The target is an ASCH protein from the Streptococcus anginosus group, and the sequence used here may cover just one domain of it. Its binding site combines a helix near the N terminus, the loop that follows, and a nearby cluster of acidic side chains.

Target sequence: MNLIELSGKYPRAEVWAHPDEFPNLYDLTLRGVKQATSSWFEEYEKDKESLPKVGEVSIMLDRMENPSRALVMVTKEVLVRPFHQVTAEEAFLEGEGNRSLRDWQTIFGDYWRKTLPEEGLEF

The starting binder is a nanobody of 117 residues: QVQLQESGGGLVQPGGSLRLSCAASGSDVIFSRFGWYRQAPGKQRELVAAIFPQNIAVYADSVKGRFTISRDNAKNTVYLQMNSLKPEDTAVYYCTAAARDTYTFYWGQGTQVTVSS

Here is the predicted structure of the unmutated complex.
């Protein structure tokens, strides 16, 4: 099934991709290494978007420009918690870096310290 | 109630270009998706292009490289730039929009595109 047919099959599914500067995250997800993704909660409030709901289908593309592959994703769990309360198990499921909690905190902490002020938010 | 109004259709020679526009009115709803479908005589309606947040766009293989979908969120408007038009692009083109929060999928009334010598 090509991408246009897939998006038509799920006409209400959110279609999204990781930023193109992180090209490996799609393949980590395809291989089952990455089983979770994290976003900053206040961005949902700022953009007036609802959180994903358990059971919702979304379509994750391999990239933003000229996508060619997709994964159908089903939300199994939604957790909202402070940055420092993320557990080692959750960091492992995120599947990034060396999959440790410390590496997760470095990767996501550095990312959010840089990006949140650009949106008028605080880390 | 949301209303979608297409414009920009017409008659054009093979190799020509048209730009379709579709304005959404009647709601403050933020749409998570805009799309263009087309239906040629005797054929089933097919999704031609769709655009999502982050400006991600997908296209039917038959129009890749010739058609470009874009959106202007400030005007609640979606566009379809159609270049290098072929007789097989002749169809009624329908604008669509979807919003997750209202759980509805909206359709325009359609605009005719005819590509003929």

Residues are numbered sequentially along each chain, without an antibody numbering scheme. All structures and binding effects described here are computed, not measured.

In the starting model, binder R33 in CDR1 hydrogen-bonds to the target backbone at S7 and P11. Framework residue L47 and the CDR2 residues F52, Q54, I56 and V58 cover a largely nonpolar surface formed by target I4, V15, W16, A17 and M64. In CDR3, R100 forms salt bridges with target E14 and E56, while D101, Y103 and F105 meet target S50, R12 and P11, respectively. Each candidate is made from the best design so far, called the baseline, and compared with it.

The first candidate carries F105E in CDR3 and is predicted to be a worse binder than the baseline. The phenylalanine rests against target P11, a typical pairing of an aromatic ring with proline. The glutamate variant cannot be placed reliably on the target, but a charged group is plausibly a poor partner for that nonpolar ring. F105 stays.

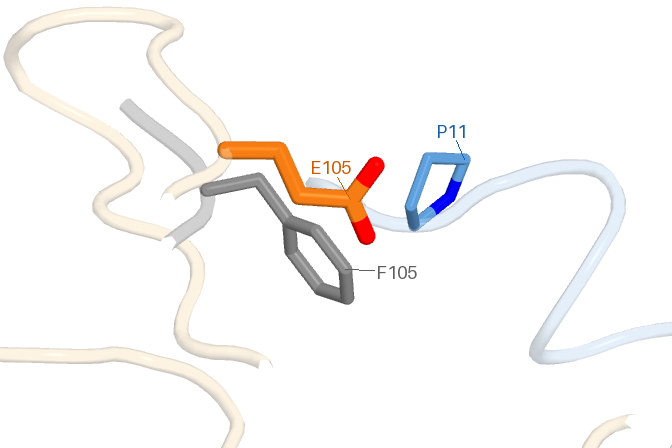
F105E is shown beside target P11, with the old side chain in gray, the new one in orange and the target in blue. Only one of the repeated predictions is pictured each time, with dashes for its possible hydrogen bonds; the discussion ignores those that don't recur across predictions.

The D101N variant, also in CDR3, is expected to show far weaker binding than the baseline. Aspartate hydrogen-bonds to target S50, whereas the asparagine variant has no dependable modelled position. The two side chains are nearly the same size, which suggests that the charged carboxylate matters, perhaps as the stronger hydrogen-bond acceptor. D101 is retained.

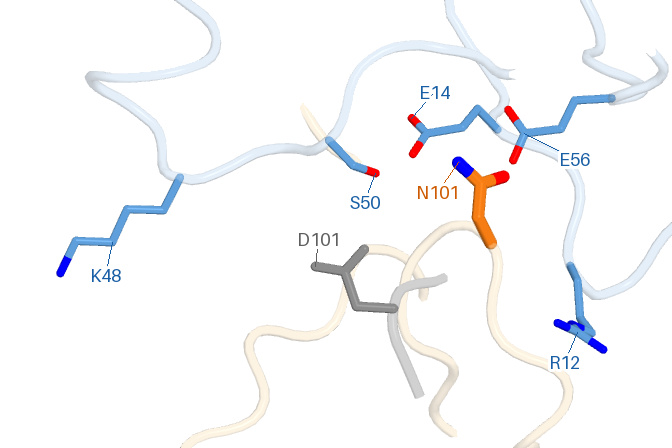
The D101N variant is laid onto the earlier design's pose, near target R12, E14, K48, S50 and E56.

Against the baseline, Y103K in CDR3 likely wins on predicted binding. Tyrosine simply lies against target R12. Lysine keeps that contact, adds a backbone hydrogen bond to R12 and forms a salt bridge with target E14, so its positive charge appears to suit the acidic cluster. Elsewhere, binder L47 reaches target S7, and binder R100 trades a hydrogen bond to the backbone of target S50 for a salt bridge with E49. Y103K enters the baseline.

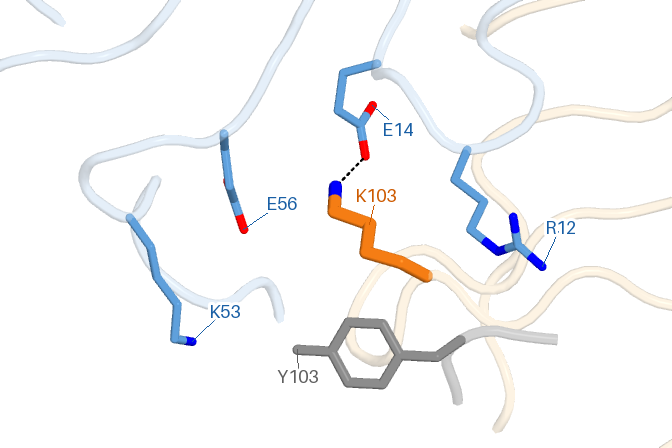
Y103K is shown with target R12, E14, K53 and E56.

For the R33T variant in CDR1, predicted affinity falls sharply relative to the baseline. The arginine now hydrogen-bonds to the backbone of target S7, Y10, P11 and A13 while leaning on P11. Threonine is probably too short to span this stretch, and the variant yields no trustworthy complex. The mutation is dropped.

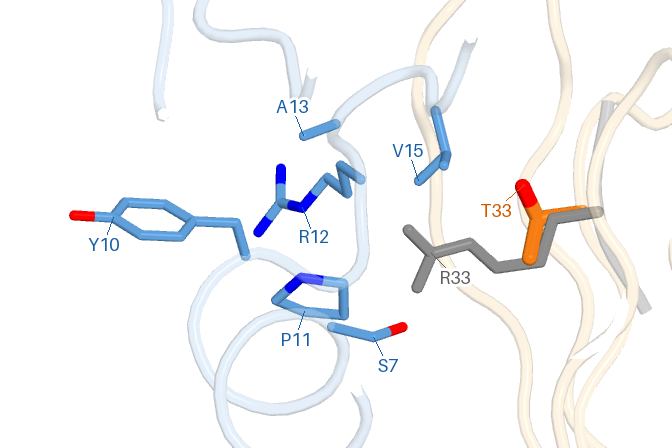
R33T is shown with target S7, Y10, P11, R12, A13 and V15.

The V58T candidate, altered in CDR2, is modelled as about as good a binder as the baseline. Threonine resembles valine in shape and preserves the packing against target L3 and I4, adding a hydrogen bond to the I4 backbone. Binder R33 and F52 gain packing on target S7 and L3, respectively, but binder Q54 loses its bond to the backbone of target A17. These changes may cancel, and the baseline keeps V58.

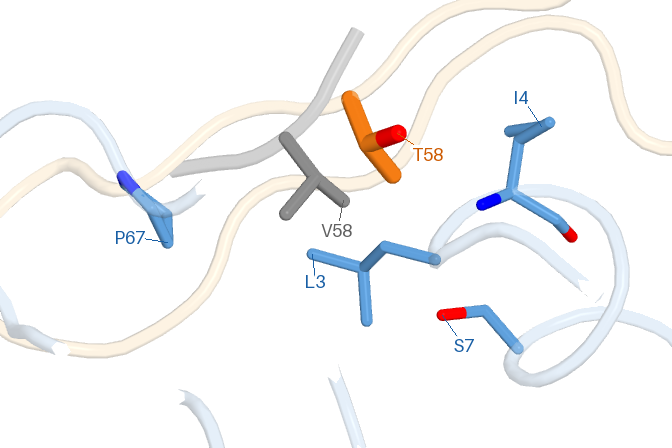
V58T is shown with target L3, I4, S7 and P67.

The F105L variant is expected to bind roughly on par with the baseline. Phenylalanine touches target P11 and R12 in this background; leucine holds only P11, while binder A60 picks up a contact with target I4. A nonpolar side chain seems sufficient here, even without an aromatic ring. The mutation is not carried forward.

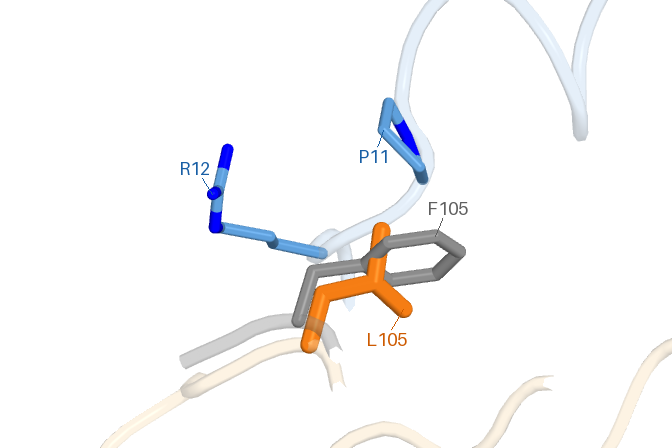
F105L is shown with target P11 and R12.

Compared with the baseline, K103R likely loses on predicted binding, and by a wide margin. Arginine keeps the backbone bond to target R12 and the salt bridge with E14, adds a bridge with E56, and stops packing against R12. Binder L47 and R100 gain contacts, but binder R33 loses its bonds to target Y10 and A13, as does binder Q54 to target A17. The bulkier group may shift the binder away from these backbone contacts. Lysine stays.

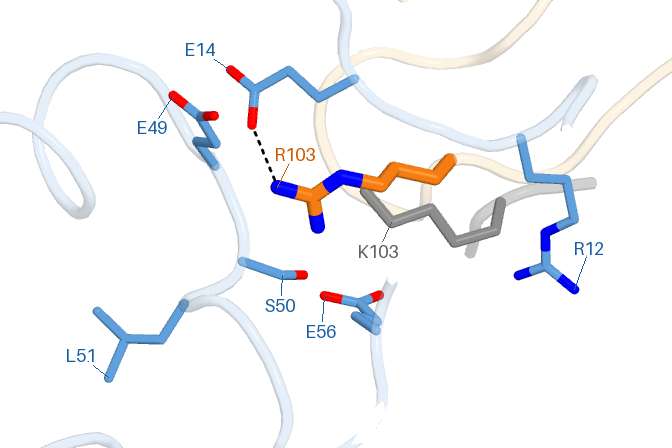
K103R is shown with target R12, E14, E49, S50, L51 and E56.

With R33Q, computed affinity falls far below that of the baseline. Of the arginine's hydrogen bonds to the target backbone, glutamine retains only the one to P11. In CDR3, R100 gains a contact with target D47 but loses its bridge to E49, and K103 no longer rests on target R12. A neutral amide apparently cannot match the reach and multiple donors of arginine, so R33 remains.

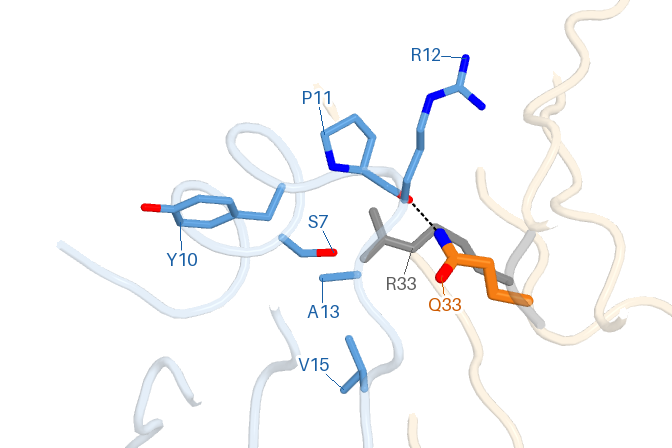
R33Q is shown with target S7, Y10, P11, R12, A13 and V15.

The F52S candidate, changed in CDR2, is predicted to be a much worse binder than the baseline. Phenylalanine covers target V15, and with serine the binder finds no well-defined position. A small polar side chain would probably leave that hydrophobic surface uncovered. F52 is kept.

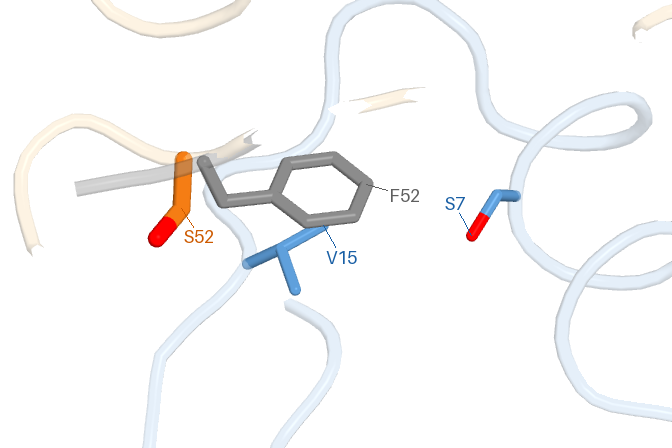
F52S is shown with target S7 and V15.

At the same position, F52V is expected to give far weaker binding than the baseline. Again the complex cannot be modelled with confidence. Valine is nonpolar but short, suggesting that hydrophobic character alone cannot replace the ring's contact with target V15. The baseline is unchanged.

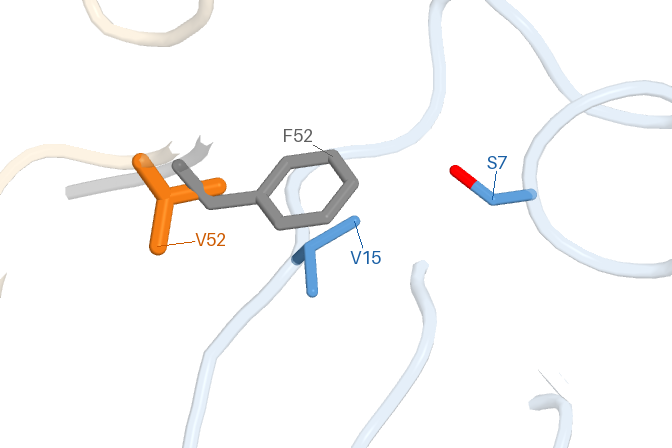
F52V is shown with target S7 and V15.

Against the baseline, Q54F in CDR2 likely loses heavily on predicted binding. Both side chains lie against target M64, but only glutamine hydrogen-bonds to the backbone of target A17. Binder D101 gains a backbone bond to target S50, while binder K103 loses its packing on target R12. The ring may fit poorly where a slimmer, polar side chain meets the backbone. Q54 stays.

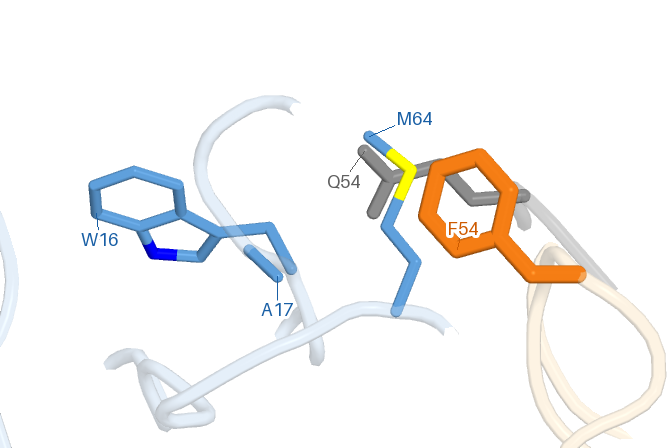
Q54F is shown with target W16, A17 and M64.

For the K103L variant, modelled affinity drops steeply from the baseline. Leucine preserves the backbone bond and packing with target R12 but cannot form the salt bridge with E14. Taken with the arginine result, this suggests that both the charge and the slender shape of lysine matter. K103 is retained.

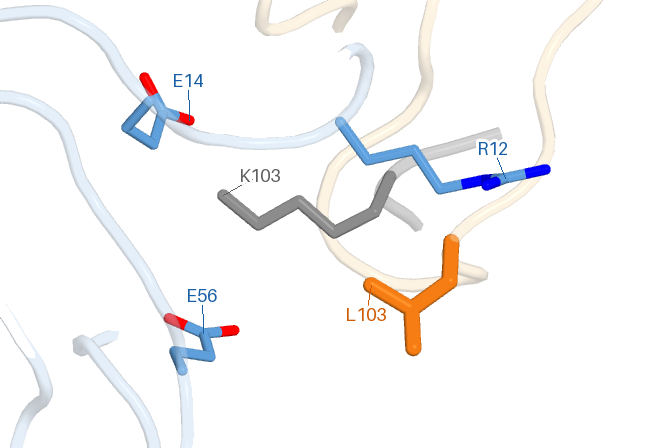
K103L is shown with target R12, E14 and E56.

The F105K candidate is computed to be a far worse binder than the baseline. It gives no reliable arrangement to compare with the phenylalanine's packing on target P11 and R12. Charges of either sign thus fare poorly here, and lysine may also be repelled by target R12. The mutation is set aside.

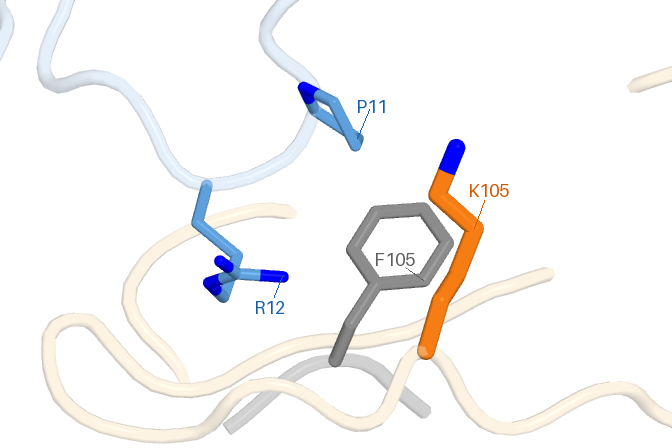
F105K is shown with target P11 and R12.

The F52L variant is expected to bind much more weakly than the baseline. Its placement is uncertain, although leucine comes closer to phenylalanine in size than serine or valine does. The contact with target V15 seems to need a large, flat ring, unlike binder position 105, which tolerates the same substitution. F52 remains.

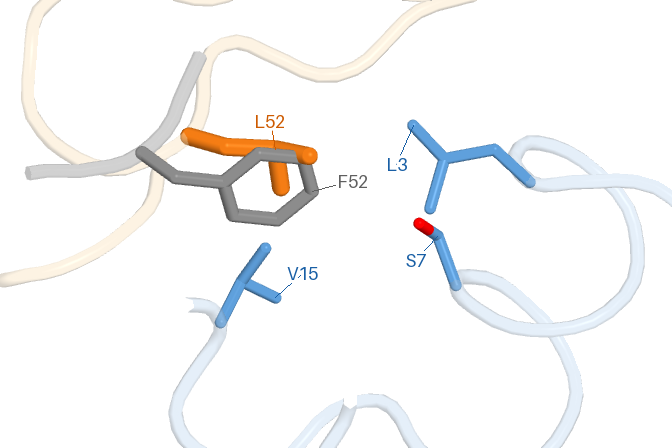
F52L is shown with target L3, S7 and V15.

Set against the baseline, P53R in CDR2 likely wins on predicted binding by a wide margin. Proline only grazes target V15, whereas arginine forms salt bridges with target E14 and E49 and lies along E49. Binder Q54 and A98 gain contacts with target W16 and R12, respectively, and binder R100 regains its bond to the backbone of target S50. Binder K103 loses its contacts with target R12 and E14, but linking CDR2 to the acidic cluster appears to outweigh this. P53R joins Y103K in the baseline.

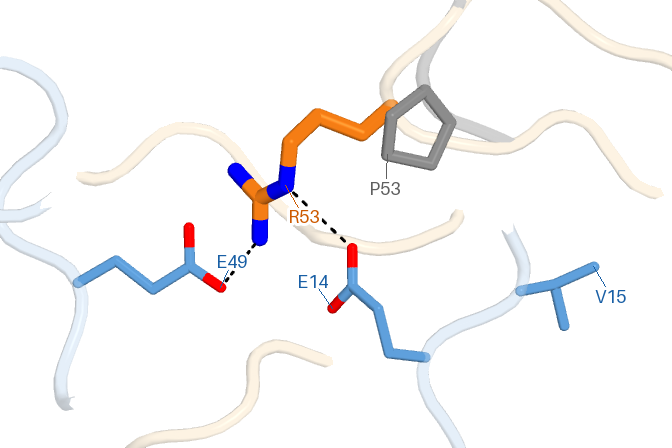
P53R is shown with target E14, V15 and E49.

With R33L, predicted affinity falls far below the new baseline. Leucine might mimic the arginine's packing on target P11, but its side chain cannot hydrogen-bond to the backbone of target S7, Y10, P11 or A13. No convincing complex emerges, consistent with a need for that polar network. R33 is kept.

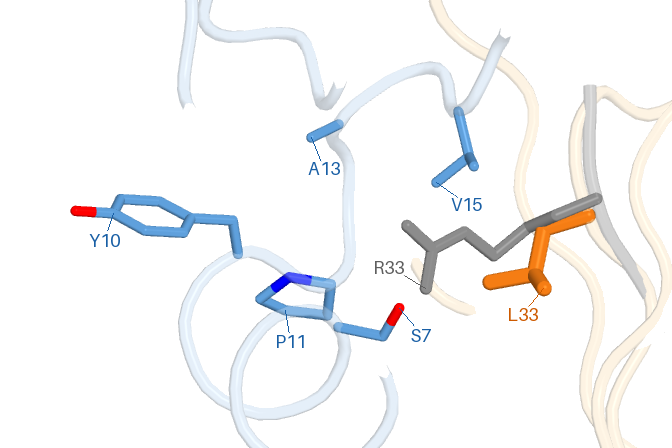
R33L is shown with target S7, Y10, P11, A13 and V15.

The V58W candidate is modelled as a much worse binder than the baseline. Valine touches target L3 and I4, while tryptophan touches only I4. Although binder I56 and R100 make new contacts, binder L47 parts from target S7, A98 parts from target R12, and R100 loses its bridge to target E49. Since threonine is tolerated, excess bulk against the helix is the probable cause. V58 stays.

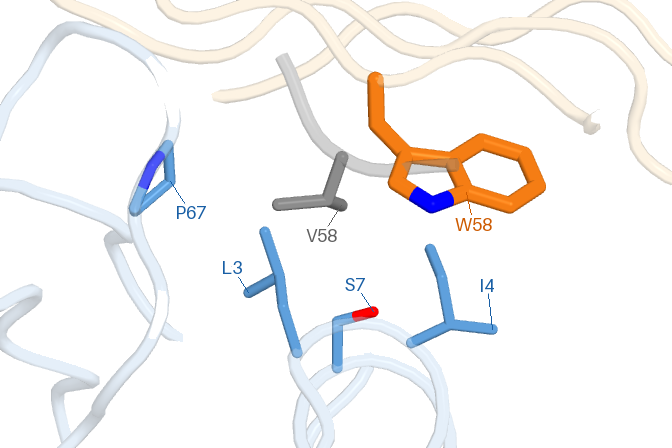
V58W is shown with target L3, I4, S7 and P67.

The D101E variant is expected to show stronger binding than the baseline. In this background aspartate makes no consistent contact. Glutamate settles against target E49 and S50 and hydrogen-bonds to both the backbone and side chain of S50, presumably because its extra methylene supplies the reach. Binder I30 meets target E49, and binder K103 regains its backbone bond to target R12 and bridges to E56. Packing is lost between binder A98 and target R12, and between binder R100 and target P52 and E56. D101E is carried forward.

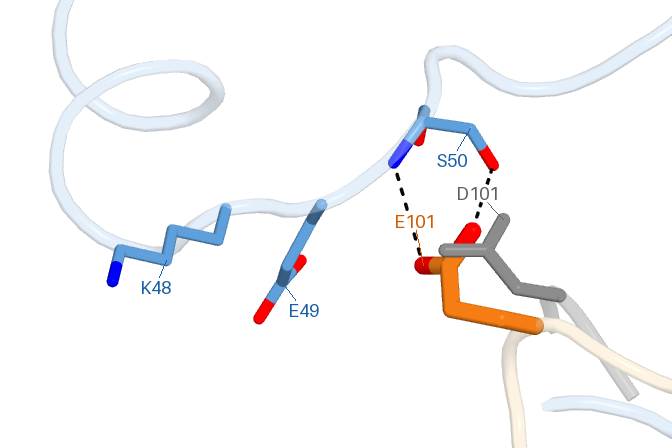
D101E is shown with target K48, E49 and S50.

Against this baseline, R100E in CDR3 likely loses on predicted binding. Arginine forms salt bridges with target E14 and E49 and bonds to the S50 backbone. Glutamate still touches E49 but brings a negative charge close to both acids, where repulsion is probable. Binder R53 gains packing on target E49 yet loses its bridge to E14, and binder I30 and E101 also give up contacts. R100 is retained.

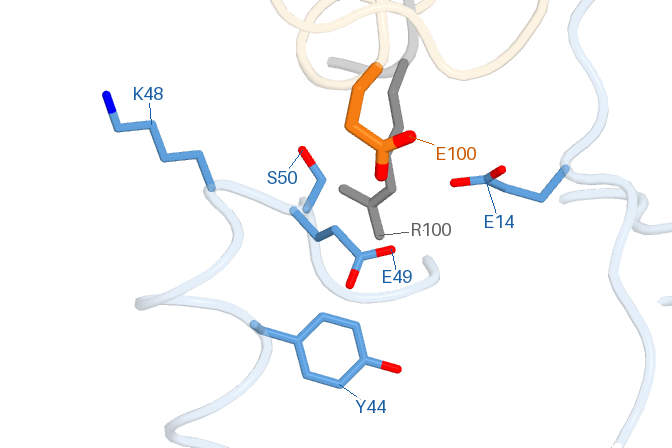
R100E is shown with target E14, Y44, K48, E49 and S50.

The best design overall is P53R/D101E/Y103K. Its interface is modelled with confidence, and it is predicted to bind far better than the starting nanobody.

Final sequence: QVQLQESGGGLVQPGGSLRLSCAASGSDVIFSRFGWYRQAPGKQRELVAAIFRQNIAVYADSVKGRFTISRDNAKNTVYLQMNSLKPEDTAVYYCTAAARETKTFYWGQGTQVTVSS

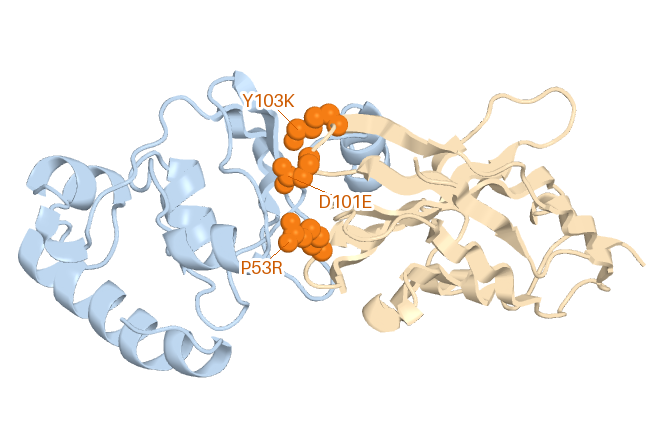
The whole final complex is shown with the target in pale blue, the binder in pale orange and the P53R/D101E/Y103K side chains as orange spheres.

For this target, the predictions favor long, positively charged side chains facing the acidic cluster: binder R53 and R100 for target E14 and E49, and lysine specifically at binder position 103, near target R12 and E56. Binder position 101 does best with an acid long enough to reach target S50. Position 33 calls for arginine to engage the target backbone between S7 and A13.

On the nonpolar surface, the predictions favor phenylalanine at binder position 52 over target V15, glutamine at 54 beside target A17 and M64, a small branched residue at 58 against the target helix, and phenylalanine or leucine at 105 on target P11. Binder L47 and I56 complete this packing, though neither is varied here. The binder changes to avoid are shorter side chains at 33 or 52, bulky rings at 54 or 58, an acid at 100, loss of the charge at 101, arginine or leucine at 103, and either charge at 105.